The starting design was a 90-residue helical minibinder that lay with its first and third helices against a largely helical patch of its target, a carrier domain-containing protein from Actinomycetes.

Target sequence: MSNSVTSASAASFADVVLALLVDKYEAPAETTSVDTDFESIGFDSLILVEVAVDLSRQYGVEVADDELQEAGTALGVAELLVAKGAAA

Starting binder sequence: SPREELEELLEDLEIIFERFAKKLSAIGDERLSKKKEEALAEARALLREAESIVEYGEYDEETVEEVRRVSEEARKAMRRMLRKIRKEAQ

A model of the two together, with the target as the first chain:
């Protein structure tokens, strides 16, 4: 089974994470997708701290900036949120 | 509740401030020591502003919005200052 198709929950979370990056953290909307590496966007590690804080509050789970850096993309973060039991 | 929201806003800002301070200290360029001290002082002043509003304000939606605004300004200032200092360290 191909991993290129995300589950419905992960796809929904990925869209939310992507919107957060674009709308609040100024990721370039035209070139950023759920698969775009955070490193290619030019995010520094303080942005990932803020994203971790925002997502922890939004979904009631504990995520840290080093976990986001390892996840590497909005889709990876969405899968992390699913694994932590986040509810959409 | 407004009280819980205010507490959460401060907790979150404190986490971000602590990480900001650690990232600044990791920049080991002695030429930038004064600029790092000034950045820490500015970030701490913004944190104290948010804390003061929570300490002396009403626990209502208007106060939550004011603290949210100050918190977002503090976060943006910290990102800007860290980015600038890292660029100068290169």
């Amino acid at each position: 089974m191909s991993n290129s198709v995300t589950s419905a929950s992960a796809a929904s979370f990925a869209d939310v994470v992507l919107a957060l990056l674009v709308d609040k953290y100024e990721a370039p909307a035209e070139t950023t997708s759920v698969d775009t590496d955070f490193e290619s966007i030019g995010f520094d590690s303080l942005i990932l701290v803020e994203v971790a804080v925002d997502l922890s509050r939004q979904y009631g789970v504990e995520v840290a900036d080093d976990e986001l850096q390892e996840a590497g993309t909005a889709l990876g973060v969405a899968e992390l949120l699913v694994a932590k039991g986040a509810a959409a | 509740s407004p009280r819980e929201e205010l507490e959460e806003l401060l907790e979150d800002l404190e986490i971000i401030f602590e990480r900001f301070a650690k990232k600044l200290s990791a920049i080991g360029d002695e030429r930038l020591s004064k600029k790092k001290e000034e950045a820490l002082a500015e970030a701490r002043a913004l944190l104290r502003e948010a804390e003061s509003i929570v300490e002396y304000g009403e626990y209502d939606e208007e106060t939550v919005e004011e603290v949210r605004r100050v918190s977002e300004e503090a976060r943006k200032a910290m990102r800007r200052m860290l980015r600038k200092i890292r660029k100068e360290a290169q």

All structures and binding outcomes described here were predicted by computation, and none was measured.

On binder helix 1, E8, E11 and D12 formed salt bridges with target R57. Further along, I16 rested against target E50 and V53, R19 against V49, F20 against L46, and K23 against S45 and L46. On binder helix 3, E72 paired with target K24, R75 with E50 and D54, and R79 with E50, while L82 touched target L46. Each variant was made from, and compared with, the best design up to that point, called the working design.

## Variant 1: R79Y

Binder R79 lay against target Y25, L46 and I47 and formed a salt bridge with E50. Swapping it for tyrosine was predicted to be very harmful. No reliable bound arrangement emerged, perhaps because a rigid, neutral ring could not reproduce arginine's flexible reach and positive tip.

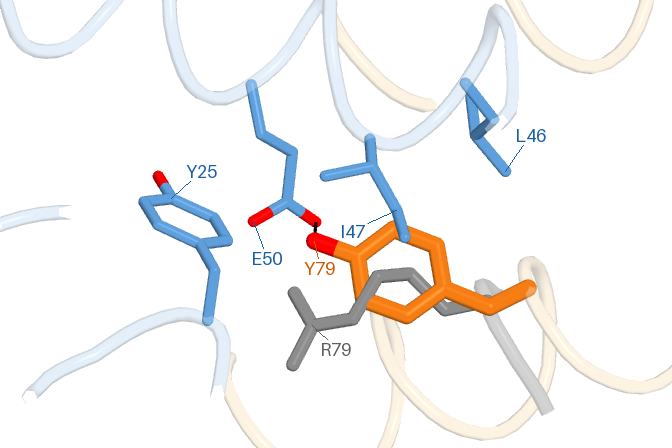
The R79Y swap, with the old side chain in gray, the new one in orange, and target Y25, L46, I47 and E50 in blue. Only one of the repeated predictions is pictured each time, with dashes for its possible hydrogen bonds; the text goes by what most predictions agree on, which may be fewer bonds.

## Variant 2: F20E and R79G

Binder F20, which covered target L46, became glutamate, while R79, spanning Y25, L46, I47 and E50, became glycine. The predicted effect was strongly negative, and the binder could not be placed with confidence. A charge beside leucine and a glycine within a helix were both plausible liabilities, but their shares could not be separated.

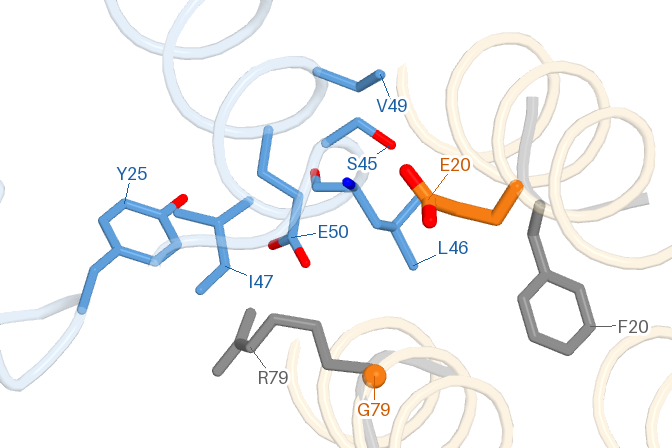
F20E and R79G, laid onto the earlier design's pose, near target Y25, L46, I47 and E50.

## Variant 3: R75T

Threonine replaced binder R75, which bridged to target E50 and D54 but also sat near the like charge of K24. The swap was predicted to be harmless, though with no gain it was not kept. T75 still touched E50 but formed no salt bridge, and the pairings of binder E8 with target R57 and binder E72 with target K24 also lapsed. Relief from repulsion by K24 may have offset these losses.

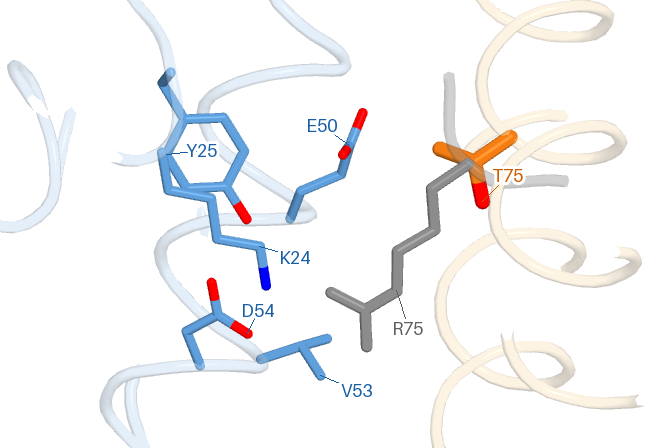
R75T beside target K24, E50 and D54.

## Variant 4: R79N

Binder R79, which reached across target Y25, L46 and I47 to E50, was shortened to asparagine. This had a large negative predicted effect. N79 touched only L46, and elsewhere binder K23 lost its hydrogen bond to target S45. Asparagine probably lacked both the length and the charge that this site favored.

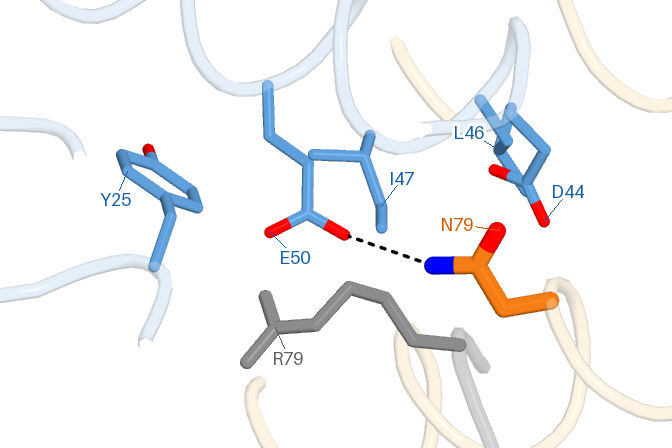
R79N among target Y25, L46, I47 and E50.

## Variant 5: M78Q and R79L

Glutamine replaced binder M78, which only grazed target L46, and leucine replaced R79, the partner of target E50. Together the swaps were predicted to be very harmful, leaving no dependable model of the complex. Leucine's inability to pair with E50 may have contributed, although neither swap was tried alone.

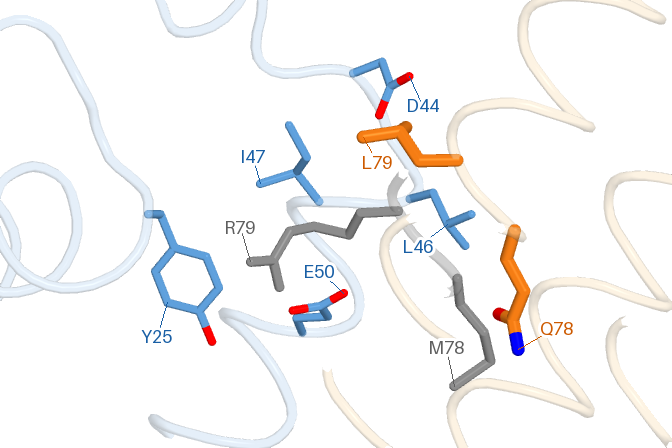
M78Q and R79L near target Y25, L46, I47 and E50.

## Variant 6: R79Q

Binder R79, with its salt bridge to target E50 and its contacts with Y25, L46 and I47, was next changed to glutamine. The predicted effect was negative, though less so than with asparagine. Q79 lay against L46 and I47 and hydrogen-bonded to E50, suggesting that a longer polar side chain could do part of arginine's job.

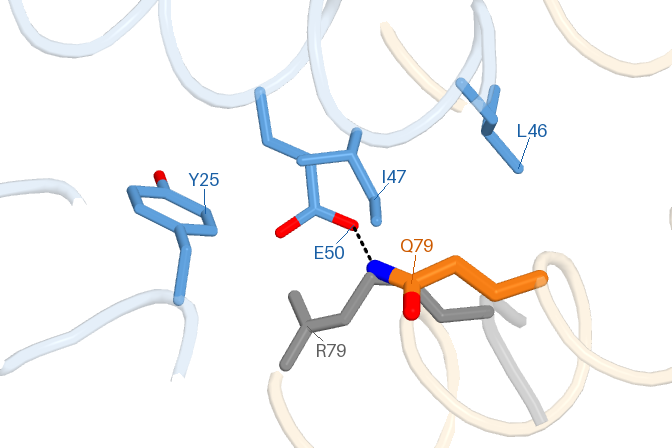
R79Q with target Y25, L46, I47 and E50.

## Variant 7: I16K

Binder I16, nestled against target E50 and V53, became lysine. The prediction was strongly negative, with no trustworthy placement of the binder. Despite the nearby acid, the position seemed to need compact, nonpolar packing, and burying a charge there was probably costly.

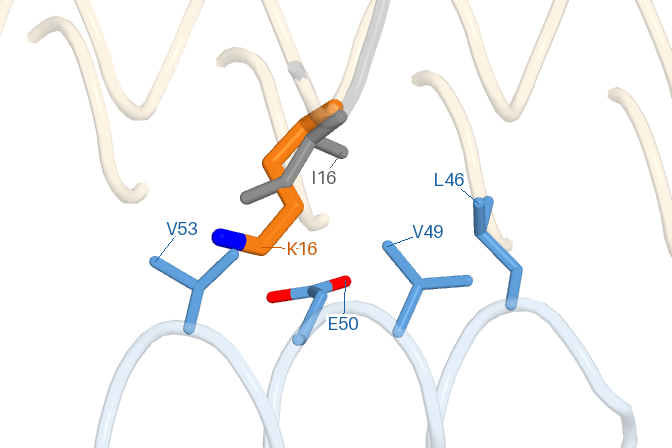
I16K, laid onto the earlier design's pose, beside target L46, V49, E50 and V53.

## Variant 8: Y59G

Binder Y59 sat in a loop and had no lasting contact with the target. Its replacement by glycine was predicted to be helpful, and Y59G entered the working design. G59 made no lasting contact either, so the contacts did not explain the gain. Glycine can adopt unusual backbone angles and may have eased the loop.

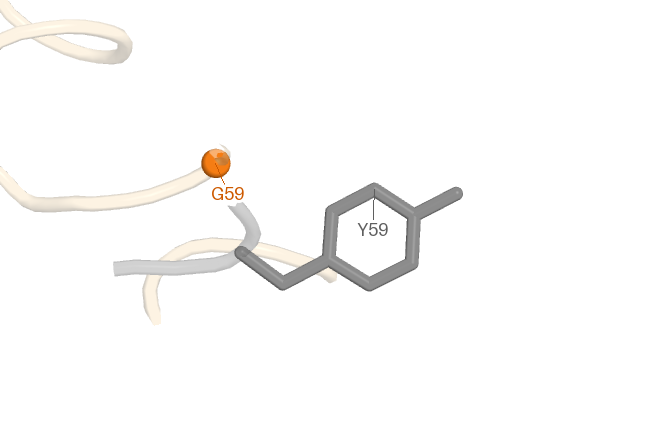
Y59G, with no target residue near enough to be drawn.

## Variant 9: D12E

Binder D12 fitted against target V53 and R57 and formed a salt bridge with the latter. Lengthening it to glutamate was predicted to be very harmful. E12 kept the salt bridge and the V53 contact, but neither it nor binder E8 nestled against R57 any longer. The extra methylene may have upset a close fit, although these modest changes only partly explained so large a penalty.

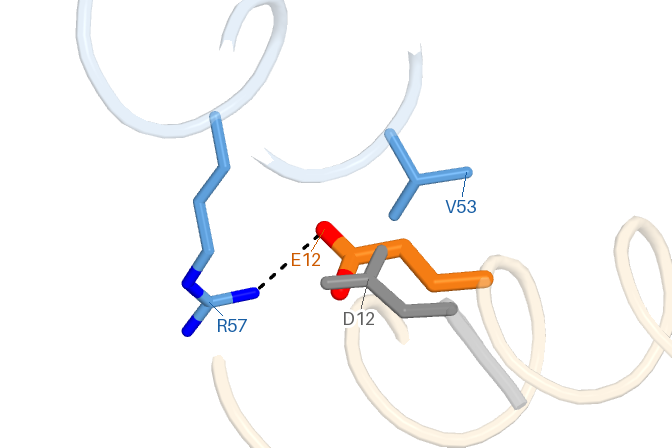
D12E beside target V53 and R57.

## Variant 10: R75Y

Tyrosine took the place of binder R75, the partner of target E50 and D54. The predicted effect was negative. Y75 touched E50 without any salt bridge, and binder R79 lost contact with target Y25. Since threonine had given up the same bridges harmlessly, the bulky ring was the likelier problem.

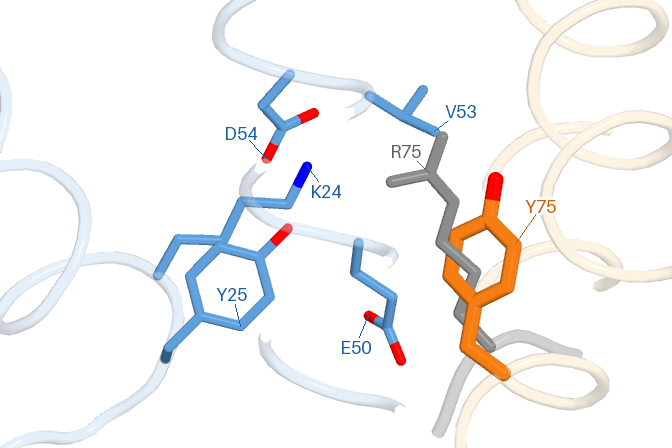
R75Y near target K24, Y25, E50 and D54.

## Variant 11: K22Q and K23M

Binder K22, which had no stable target contact, became glutamine. Its neighbor K23, which now touched target S45 and L46 and paired with D65, became methionine. The predicted effect was positive, and both swaps were carried forward. M23 stayed against S45 and L46 without the salt bridge, and binder L82 regained a contact with L46 that had lapsed. Methionine plausibly suited this nonpolar spot better, but neither swap was isolated.

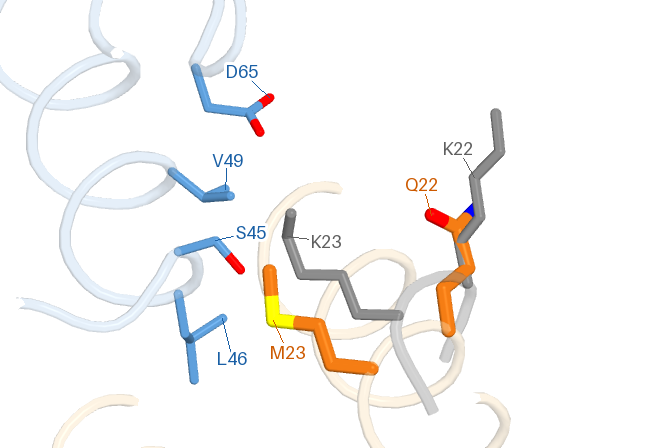
K22Q and K23M near target S45, L46, V49 and D65.

## Variant 12: M23K and E72R

Binder M23, lying on target S45 and L46, returned to lysine, while E72, paired with target K24, became arginine. The combination was predicted to be harmful. K23 kept S45 and bridged to D65 but left L46, R72 found no stable partner, and binder R75 lost its bridge to target D54. Poorer cover of L46, the charge reversal near K24, or both could have been responsible.

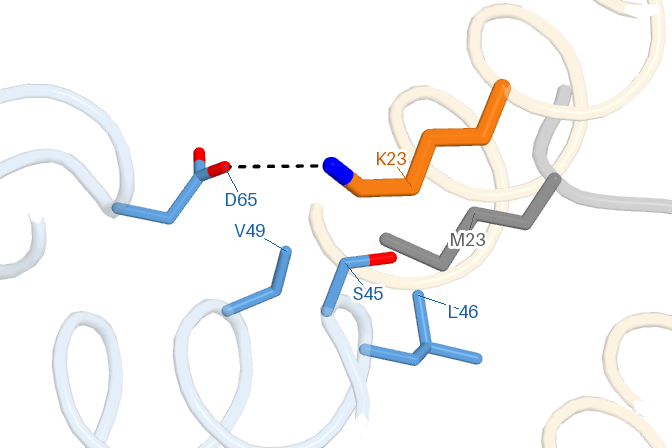
M23K with target S45, L46, V49 and D65.

## Variant 13: E8R

Binder E8 leaned on target R57 and formed a salt bridge with it. Arginine at this position had a negative predicted effect. R8 still touched R57, but like charges now lay together, so attraction had presumably turned into repulsion.

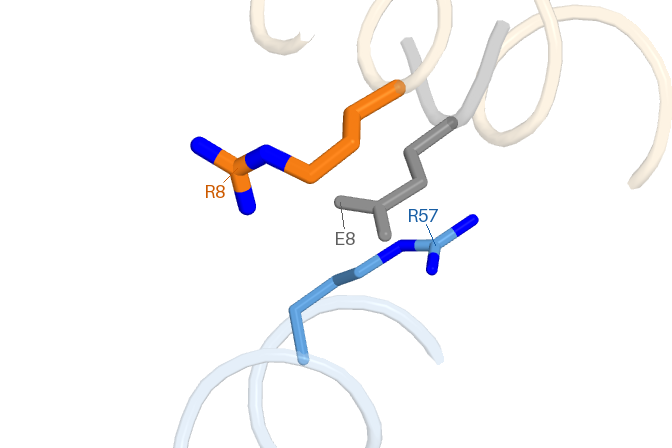
E8R beside target R57.

## Variant 14: E72K

Binder E72, the salt-bridge partner of target K24, was changed to lysine. This swap was predicted to be harmful. K72 held no lasting target contact, just as R72 had not. The bridge had disappeared without net cost in variant 3, so placing a positive charge near K24 may have mattered more than losing the pair.

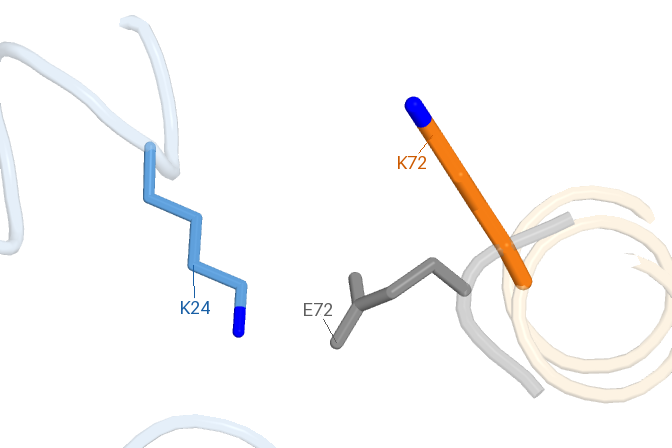
E72K beside target K24.

## Variant 15: E14R and A26K

Binder E14 and A26, both on helix 1 and neither in regular contact with the target, became arginine and lysine. The predicted effect was neutral, and the swaps were not kept. The new side chains did not engage the target either, which probably explained why their charges mattered little.

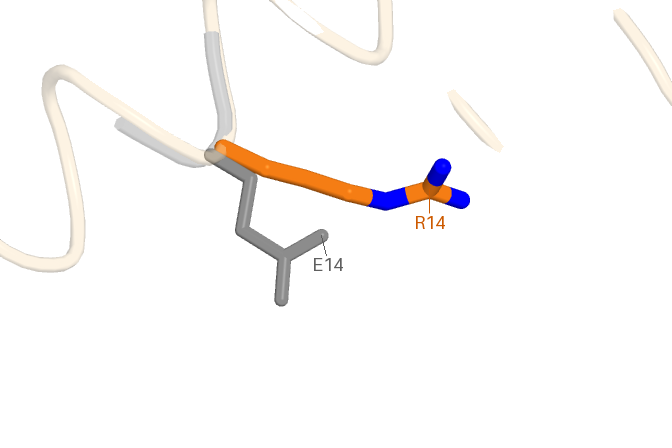
E14R, with no target residue near enough to be drawn.

## Variant 16: E11L

Leucine replaced binder E11, which formed a salt bridge with target R57. The swap was predicted to be harmless, and the working design stayed as it was. L11 had no steady partner on the target. Binder E8 and D12 likely sufficed to satisfy R57.

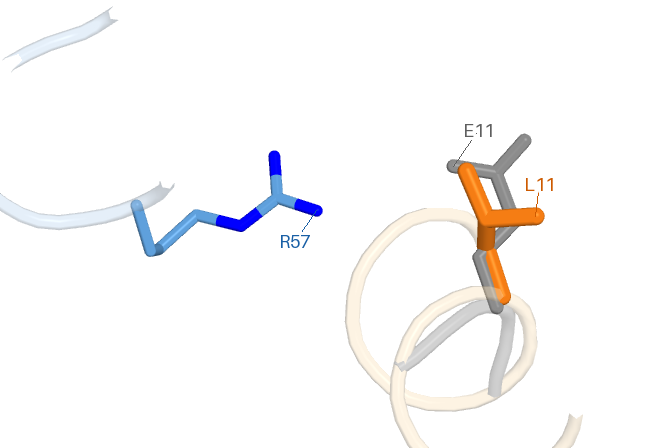
E11L near target R57.

## Variant 17: R19A

Binder R19, which lay against target V49 and paired with D65, was trimmed to alanine. This was predicted to be helpful, and R19A joined the working design. A19 retained the V49 contact without the salt bridge. An exposed charge pair can return little for the cost of ordering a long side chain, so a small, helix-favoring residue may have supplied the useful contact more cheaply.

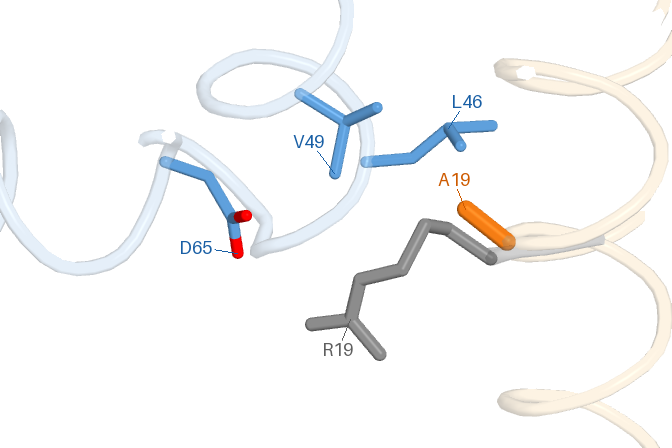
R19A with target L46, V49 and D65.

## Variant 18: I16F

Binder I16, seated on target E50 and V53, was enlarged to phenylalanine. A large negative effect was predicted, and no convincing complex emerged. Taken with I16K, this suggested that size and shape mattered here as well as nonpolar character.

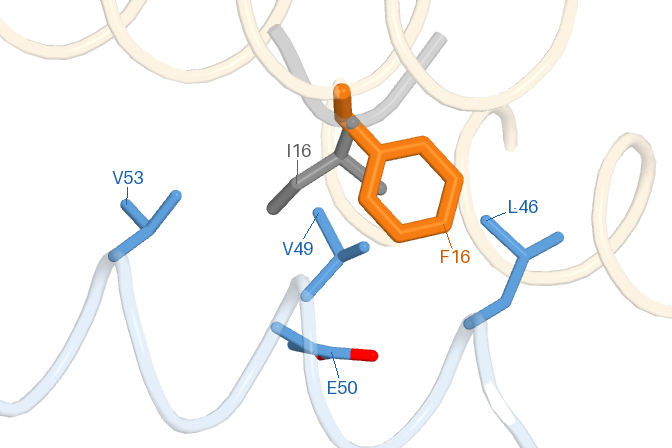
I16F among target L46, V49, E50 and V53.

## Variant 19: R75Y

Tyrosine was tried again at binder R75, which by now hydrogen-bonded to target Y25 as well as bridging to E50 and D54. Once more it was predicted to be harmful. Y75 touched only E50, binder R79 again lost target Y25, and binder E8 lost its bridge to R57. Binder I16 gained contacts with target L46 and V49, apparently too little to compensate for a ring that disturbed its surroundings.

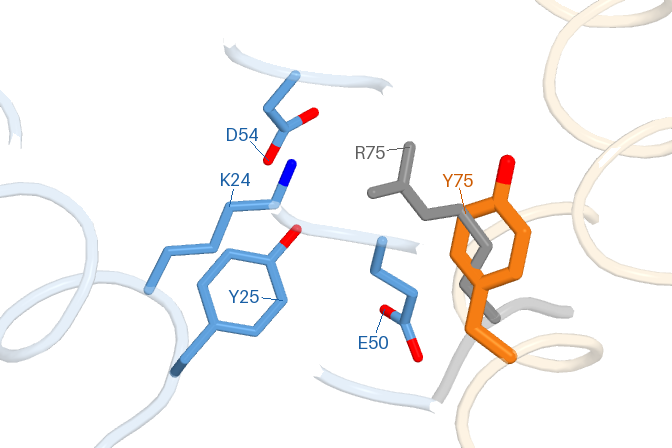
R75Y beside target K24, Y25, E50 and D54.

## The resulting design

The best design overall came from variant 17 and carried Y59G, K22Q, K23M and R19A. Their combined predicted effect was strongly positive relative to the start, and the interface was modelled with confidence. In that model, binder R83 also formed a salt bridge with target D44, and binder R86 a hydrogen bond with target S45.

Final binder sequence: SPREELEELLEDLEIIFEAFAQMLSAIGDERLSKKKEEALAEARALLREAESIVEYGEGDEETVEEVRRVSEEARKAMRRMLRKIRKEAQ

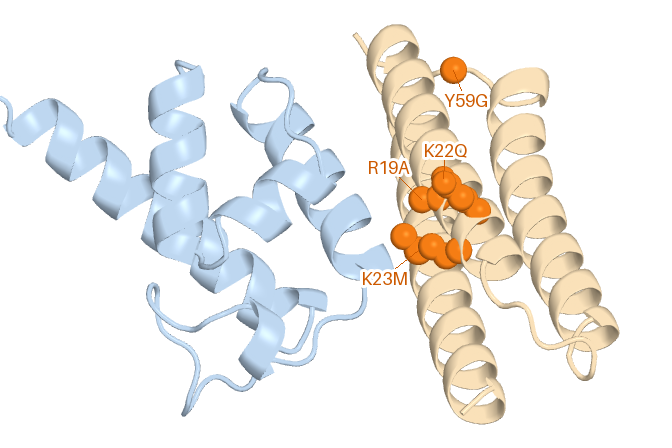
The whole final complex, with the target in pale blue, the binder in pale orange, and side chains that differ from the start as orange spheres.

## What the predictions favored

The predictions favored a closely fitted nonpolar center flanked by complementary charges. On binder helix 1, that meant isoleucine at 16 against target E50 and V53, and alanine rather than arginine at 19 against V49. Binder F20, M23 and L82 covered target L46, though none was tested alone. Target R57 was best met by acids at binder positions 8 and 12, specifically aspartate at 12, whereas the acid at 11 was dispensable.

On helix 3, the predictions favored arginine at 79, reaching target Y25, I47 and E50, and glutamate at 72 opposite target K24. Position 75 accepted arginine or threonine, and away from the interface glycine was preferred to tyrosine at 59. The changes to avoid in the binder were replacing R79, putting lysine or phenylalanine at 16, lengthening D12, placing tyrosine at 75, and introducing positive charge at 8 or 72.